# Reshaping a nanobody against an RNase domain protein

An aspartate sits on one helix of this RNase domain protein, holding a negative charge right beside a patch of leucine, isoleucine and phenylalanine side chains. That mixed surface was the setting for a series of mutations to a nanobody. Every structure and binding outcome here is a computer prediction, with no experiment behind it.

Target sequence: MINIESDFDYLCELIIKDHDFVRDGIDTVKEFISISSHEFSTNLQNALARYCATHRLCIKCGEELESYTYEEDRGEICGMPCSERMTEWYCPNCD

Starting nanobody: DVQLQASGGGSVQAGGSLRLSCVASQNISDRNLLGWYRQVPGSQRERVALIFLENAIYAGSVEGRFTISRDNAKNSIYLQMNNLKPEDSAVYYCRAYFGEGYWGQGTQVTVSS

Structure prediction before any mutation:
Amino acid sequence: MINIESDFDYLCELIIKDHDFVRDGIDTVKEFISISSHEFSTNLQNALARYCATHRLCIKCGEELESYTYEEDRGEICGMPCSERMTEWYCPNCD
Amino acid sequence: DVQLQASGGGSVQAGGSLRLSCVASQNISDRNLLGWYRQVPGSQRERVALIFLENAIYAGSVEGRFTISRDNAKNSIYLQMNNLKPEDSAVYYCRAYFGEGYWGQGTQVTVSS
Repeated sequence: MINIESDFDYLCELIIKDHDFVRDGIDTVKEFISISSHEFSTNLQNALARYCATHRLCIKCGEELESYTYEEDRGEICGMPCSERMTEWYCPNCD
Repeated sequence: DVQLQASGGGSVQAGGSLRLSCVASQNISDRNLLGWYRQVPGSQRERVALIFLENAIYAGSVEGRFTISRDNAKNSIYLQMNNLKPEDSAVYYCRAYFGEGYWGQGTQVTVSS
């Protein structure tokens, strides 16, 4: 069978890299998703999600995701605050 | 190194049909991304059609009139062009991906009104 994940990761990467702008490539991948059979569409959608996660891209607009850090309060131990450093990712255009 | 040889262009009146062919020097399969592009002088190349596995996408201007296909046994990629319009006049290029993208030399299509 020809539906291995790596084939769809390959297709997604080639389409996106064939464009000058990542958004245009993402839109082309979405066009394949919209017109294809359910199995093909599902596999390619998952590949697009993996690509965007790996490259820290917004799947909606193609902008590079940005991050910020903050400390989350974990309560107190013997009157001393206990915190943990957290990192959140967001799209500067969509969020 | 991969070579792509495109052929099948020519002159036709509006409403006519042409079939473009492109022969690859390397085996092609369902898992190669294959396509046709076209270019009018002074403009950027535009995507006409792409095929991967059993799925194809088309530029909006050719939807319903053009059909991309492949014949793996003949290492060939085809573009069937029906109901041709003068706006379809261009040099048509095939493209195939074998790790990298490769271009054919192009074949001229001229549609007169």

Residues are numbered sequentially along each chain, not by an antibody scheme. All mutations were in the nanobody, and each round was built on and compared with the best design so far, the baseline. The first baseline was the starting nanobody, which the model could not place on the target with confidence.

## Round 1: I57V + Y97T

I57V in CDR2 and Y97T in CDR3 together came out behind in the prediction. Neither this variant nor its parent had a reliable binding mode, so contacts could not explain the difference. The starting design stayed.

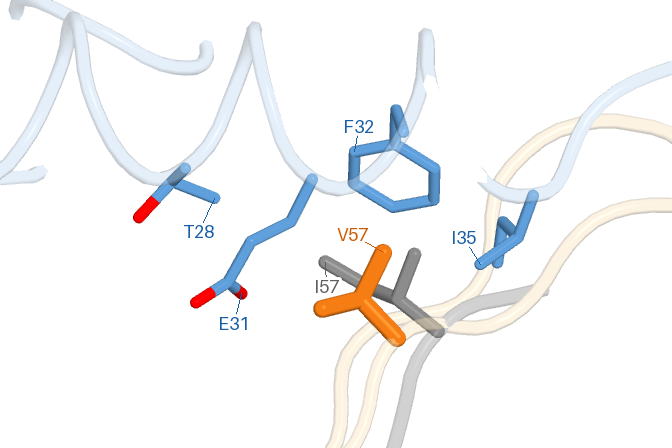
I57V near target T28, E31, F32 and I35, with the old side chain in gray, the new one in orange and target residues in blue. Dashes in these pictures mark polar contacts in a single prediction; the text goes by what most predictions agree on, which may be fewer bonds.

## Round 2: Y97L

Y97L made the nanobody far more likely to bind, by the model. A defined complex emerged, with the new leucine resting against target L14 and D18. A smaller, nonaromatic side chain may have fitted this helix face better than tyrosine. This became the baseline.

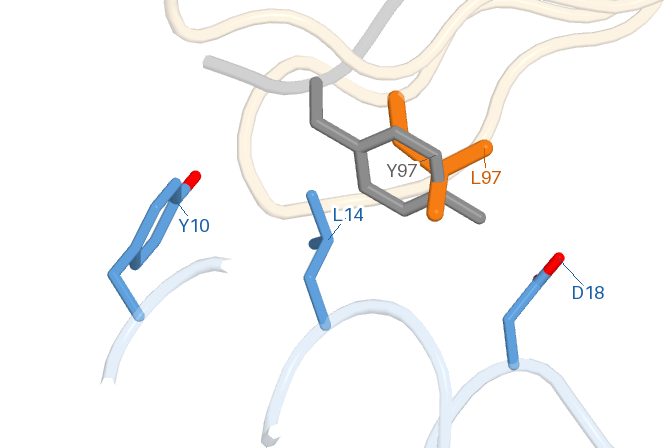
Y97L beside target Y10, L14 and D18.

## Round 3: R31I + F52I

The pair R31I + F52I was predicted to be highly damaging. In the baseline, R31 in CDR1 formed a salt bridge with target D7, while F52 in CDR2 lay against target L11, F32 and F40. With the charge removed and the ring replaced, no dependable complex remained. Either change could have been responsible, and both were dropped.

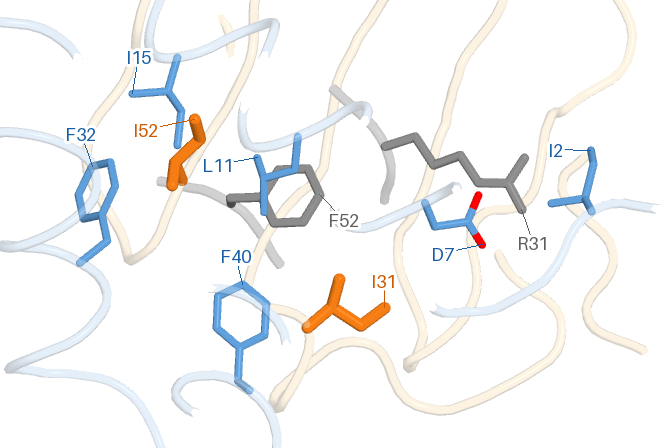
R31I and F52I with target I2, D7, L11, I15, F32 and F40.

## Round 4: L97V

L97V was computed to be strongly unfavorable. Valine still touched target L14 but no longer reached D18, against which the nanobody's R95 now packed. Shorter and branched close to the backbone, valine probably could not span both target residues. Leucine stayed.

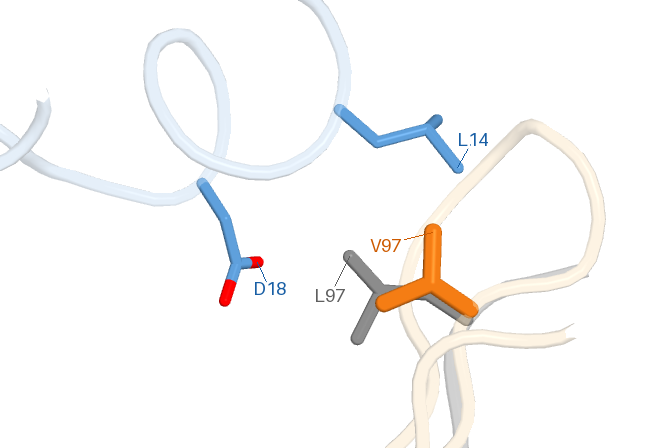
L97V next to target L14 and D18.

## Round 5: L97W

With L97W, the design was less likely to bind, by the model. Tryptophan kept the contacts with target L14 and D18, but its neighbors shifted. The nanobody's L33 left target I15 and F32 for L11, and its R31 gained packing against target D7. The bulky ring may have nudged CDR1 out of a better fit, and it was not kept.

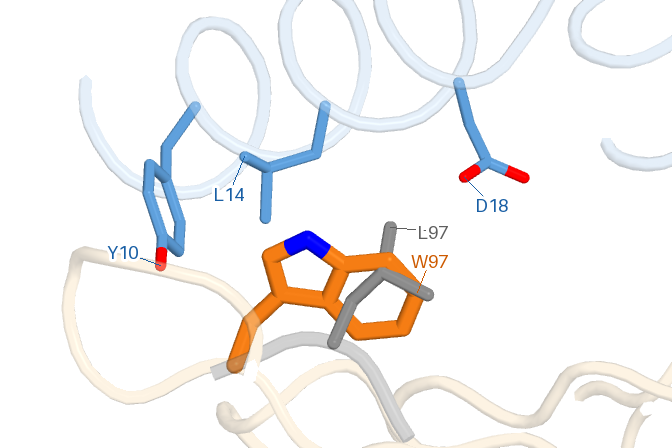
L97W alongside target Y10, L14 and D18.

## Round 6: N55L

N55L, in CDR2, was predicted to be severely deleterious. Asparagine had nestled against target F32 and F40 while hydrogen bonding to S36. Leucine is similar in size, but its side chain cannot make that bond, and the model no longer settled on a complex. The polar group seemed to matter despite its greasy surroundings, and N55 remained.

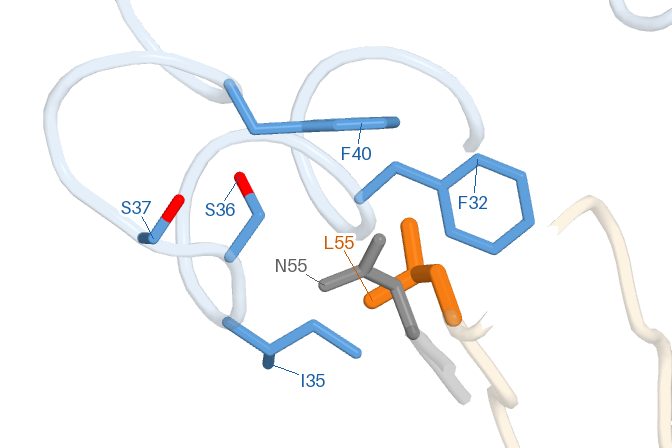
N55L among target F32, I35, S36, S37 and F40.

## Round 7: R95I + L97Y

Combining R95I and L97Y put the design far behind in the prediction. The first removed a CDR3 salt bridge to target D18, and the second restored the starting tyrosine in place of the leucine that covered target L14 and D18. The binding mode became uncertain again. Since the reversion alone could account for that, this discarded pair said little about R95.

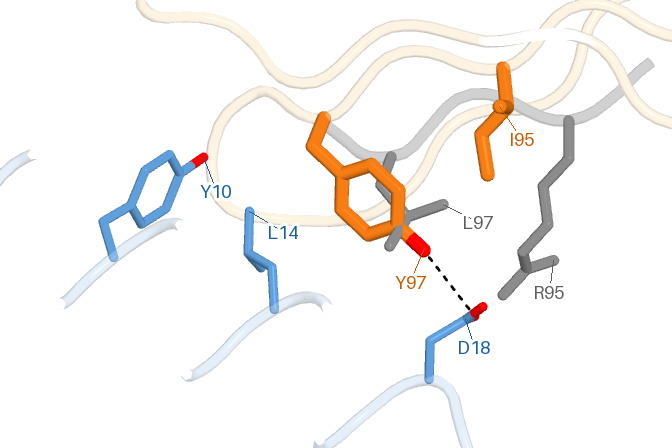
R95I and L97Y facing target Y10, L14 and D18.

## Round 8: I57V + R95G

I57V + R95G was computed to be very unfavorable. I57 had leaned on target E31, F32 and I35, and R95 had paired with target D18. Trimming one and removing the other's side chain left no trustworthy placement. Lost packing, lost charge or glycine's flexibility could each have contributed, and the baseline stood.

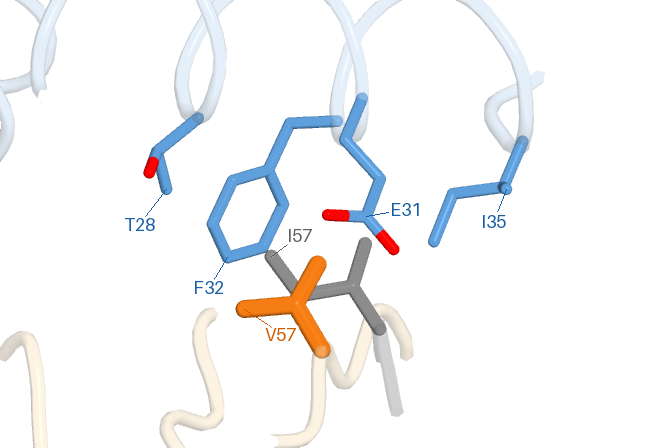
I57V with target T28, E31, F32 and I35.

## Round 9: R95K + L97N

R95K + L97N was predicted to be advantageous. Lysine preserved the salt bridge to target D18 and added a hydrogen bond to its backbone. Asparagine still lay against target L14, but now hydrogen bonded to D18 where leucine had only touched it. Elsewhere, the nanobody's L33 picked up target L14 and D18, and its N55 reached target I35.

Surrounding an aspartate with hydrogen bond donors plausibly helps repay the cost of stripping away its water. The two mutations shared the credit and entered the baseline together.

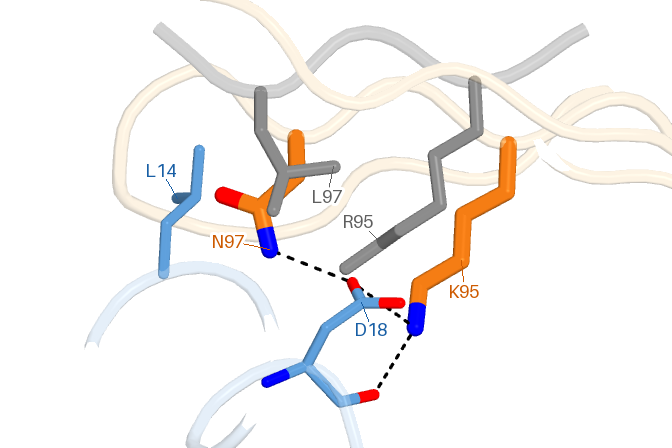
R95K and L97N around target L14 and D18.

## Round 10: R31L

R31L left the nanobody much less likely to bind, by the model. Arginine had formed a salt bridge with target D7 and packed against Y10, whereas leucine merely rested on D7. The nanobody's K95 also lost its bond to the backbone of target D18, although framework residue R47 gained one to target H19. Trading a charge partner for a hydrocarbon beside an acid was the likely cost, so R31 stayed.

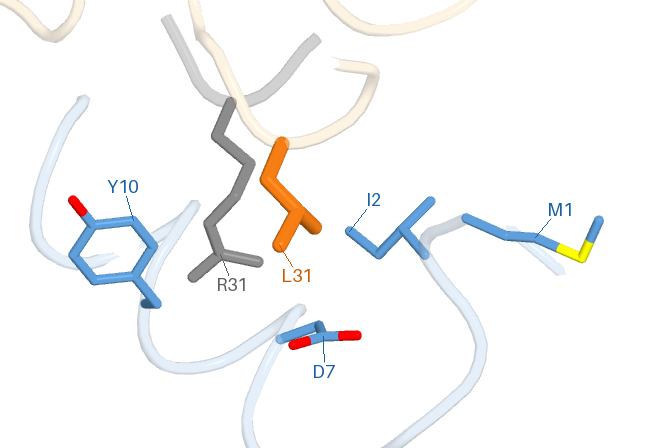
R31L near target M1, I2, D7 and Y10.

## Round 11: R31N + N55R

Together, R31N and N55R were predicted to be deleterious. N31 gave up the salt bridge to target D7 and only grazed Y10 and L14. R55 kept the contact with target F32 and the hydrogen bond to S36, while exchanging I35 for F40. The missing salt bridge was a plausible cause, though the two effects could not be separated. Neither mutation was retained.

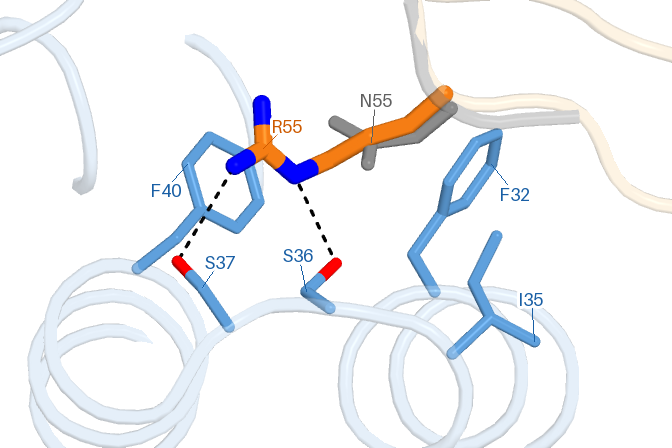
N55R beside target F32, I35, S36, S37 and F40.

## Round 12: N97K + G99L

N97K + G99L came out well behind the baseline in the prediction. N97 had touched target L14 and bonded to D18, and G99 in CDR3 had brushed L14, but neither replacement held a consistent contact. The nanobody's L33 lost target D18 and F32, and its K95 lost the backbone bond. A new hydrogen bond from nanobody Y37 to target D18 evidently did not compensate. The larger side chains may have displaced the loop, and both were set aside.

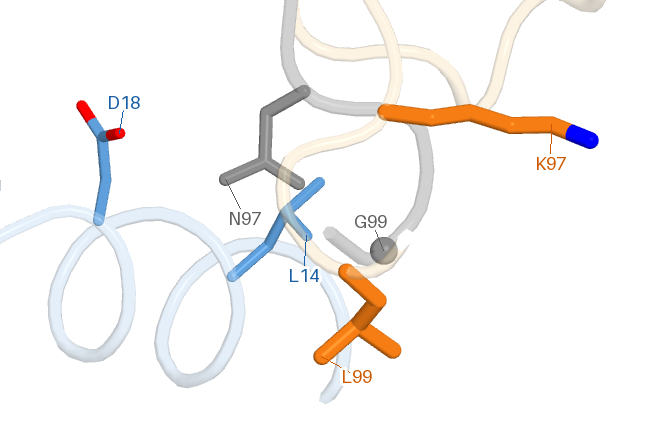
N97K and G99L with target L14 and D18.

## Round 13: I57L

I57L was predicted to be very damaging. Leucine touched the same target residues as isoleucine, E31, F32 and I35, so the local contacts did not explain the result. Farther off, the nanobody's L33 and F52 both lost target F32. L33 also left target D18, while the nanobody's Y37 and K95 made new contacts with it. Moving a single branch point may have shifted how the whole nanobody sat, and I57 was kept.

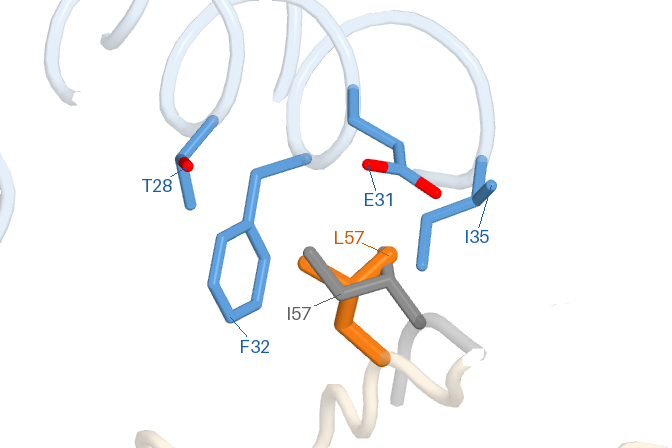
I57L against target T28, E31, F32 and I35.

## Round 14: R31K + N55L

The model computed R31K + N55L to be strongly unfavorable. R31 had engaged target D7 and Y10, and N55 had engaged target F32, I35 and S36, but the variant could not be placed reliably. N55L had already done this alone on an earlier baseline, so whether lysine could replace R31 remained open. The baseline was unchanged.

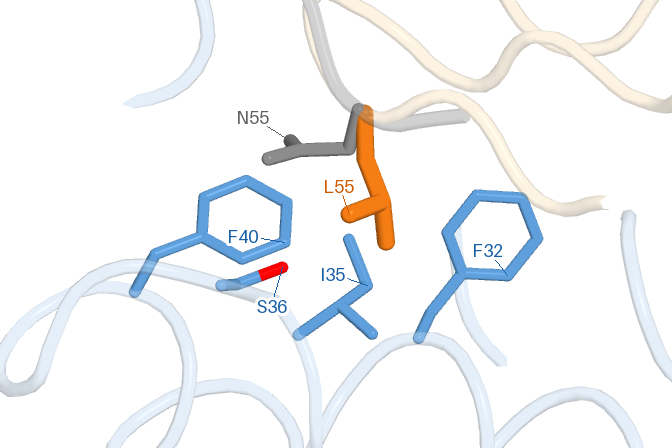
N55L with target F32, I35, S36 and F40, the variant overlaid on the earlier design's pose.

## Round 15: F52L

F52L was predicted to be beneficial. Phenylalanine had touched target I2, L11 and F32, and leucine kept the latter two while swapping I2 for I15. The nanobody's N55 also settled against target S36. Leucine may have matched the hydrophobic surface between the helices better than a flat ring, and it joined the baseline.

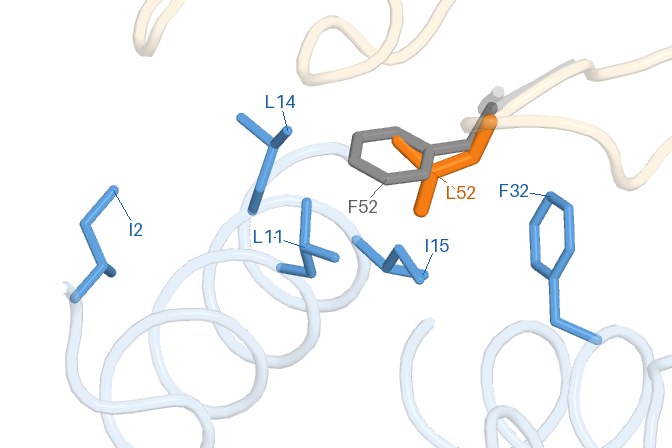
F52L amid target I2, L11, L14, I15 and F32.

## Round 16: L50M + L53A

Two CDR2 mutations, L50M + L53A, came out ahead in the prediction. L50 had packed against target F32, whereas methionine only skimmed D18, T28 and F32. L53 had packed against target F40, whereas alanine only skimmed I2 and F40. These lighter contacts did not explain the gain, though relief of crowding was one possibility. Both were carried forward.

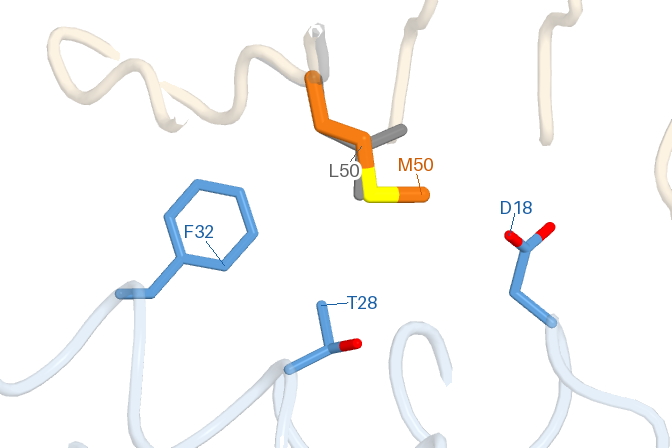
L50M near target D18, T28 and F32.

## Round 17: N55I + F98E

N55I + F98E made binding far less likely, by the model. N55 had fitted against target F32, I35 and S36, with a hydrogen bond to the serine, while F98 in CDR3 had scarcely met target Y10. No convincing complex survived. Losing the hydrogen bond echoed N55L, but adding a glutamate near an acidic target surface could also have hurt. Both were dropped.

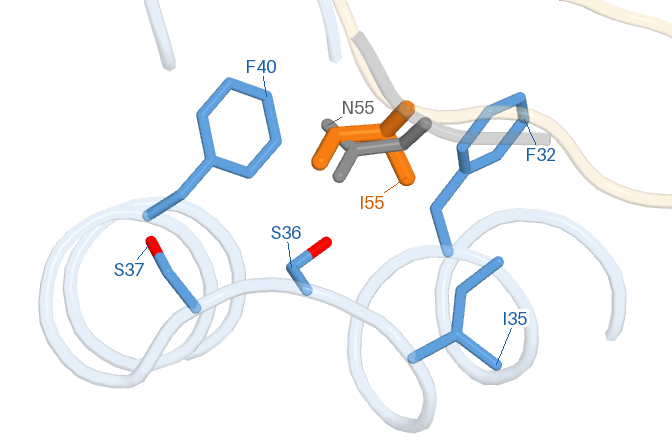
N55I among target F32, I35, S36, S37 and F40.

## Round 18: G99F

G99F was computed to be highly unfavorable. Glycine had lightly touched target Y10 and L14, yet phenylalanine found no lasting contact. The nanobody's K95 lost its hydrogen bond to the backbone of target D18, and N97 lost its bond to that residue too. Glycine may have permitted a loop shape that aimed both at the aspartate, and it stayed.

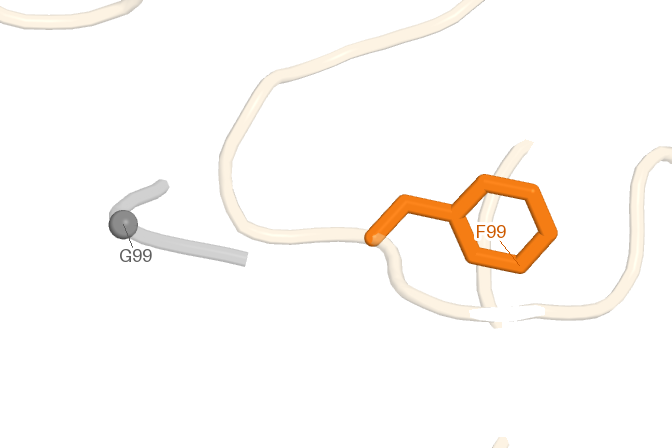
G99F, with the old binder overlaid on the new pose and no target residue close enough to draw.

## The resulting design

The best design came from round 16 and differed from the start by L50M + F52L + L53A + R95K + Y97N. It came out far ahead of the starting nanobody in the prediction, with a confidently modelled interface.

Final nanobody: DVQLQASGGGSVQAGGSLRLSCVASQNISDRNLLGWYRQVPGSQRERVAMILAENAIYAGSVEGRFTISRDNAKNSIYLQMNNLKPEDSAVYYCKANFGEGYWGQGTQVTVSS

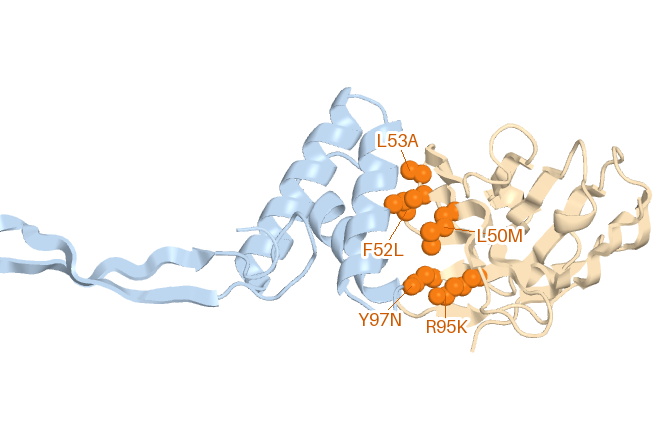
The whole final complex, with the target in pale blue, the nanobody in pale orange and side chains that differ from the start as orange spheres.

## What this target wants from a binder

The predictions favored polar partners for the target's acids. Target D18 was best served by lysine at nanobody position 95 together with asparagine at 97, which also covered target L14. Target D7 paired with the nanobody's R31, which joined D30 in packing against target I2. Framework R47, never mutated, formed a salt bridge with target E31 and a hydrogen bond with T28.

Across the hydrophobic center, the model favored aliphatic side chains of particular shapes. The nanobody's L33 covered target L14, I15 and F32, its L52 met target L11, I15 and F32, and its I57 lay along target E31, F32 and I35. Beside them, position 55 appeared to need a side chain that could hydrogen bond to target S36, as asparagine did. Methionine at 50 and alanine at 53 were favored as a pair, despite touching the target only lightly.

The predictions argued against uncharged residues at nanobody position 31, purely hydrophobic ones at 55, leucine at 57, valine or large aromatics at 97, and bulk in place of G99.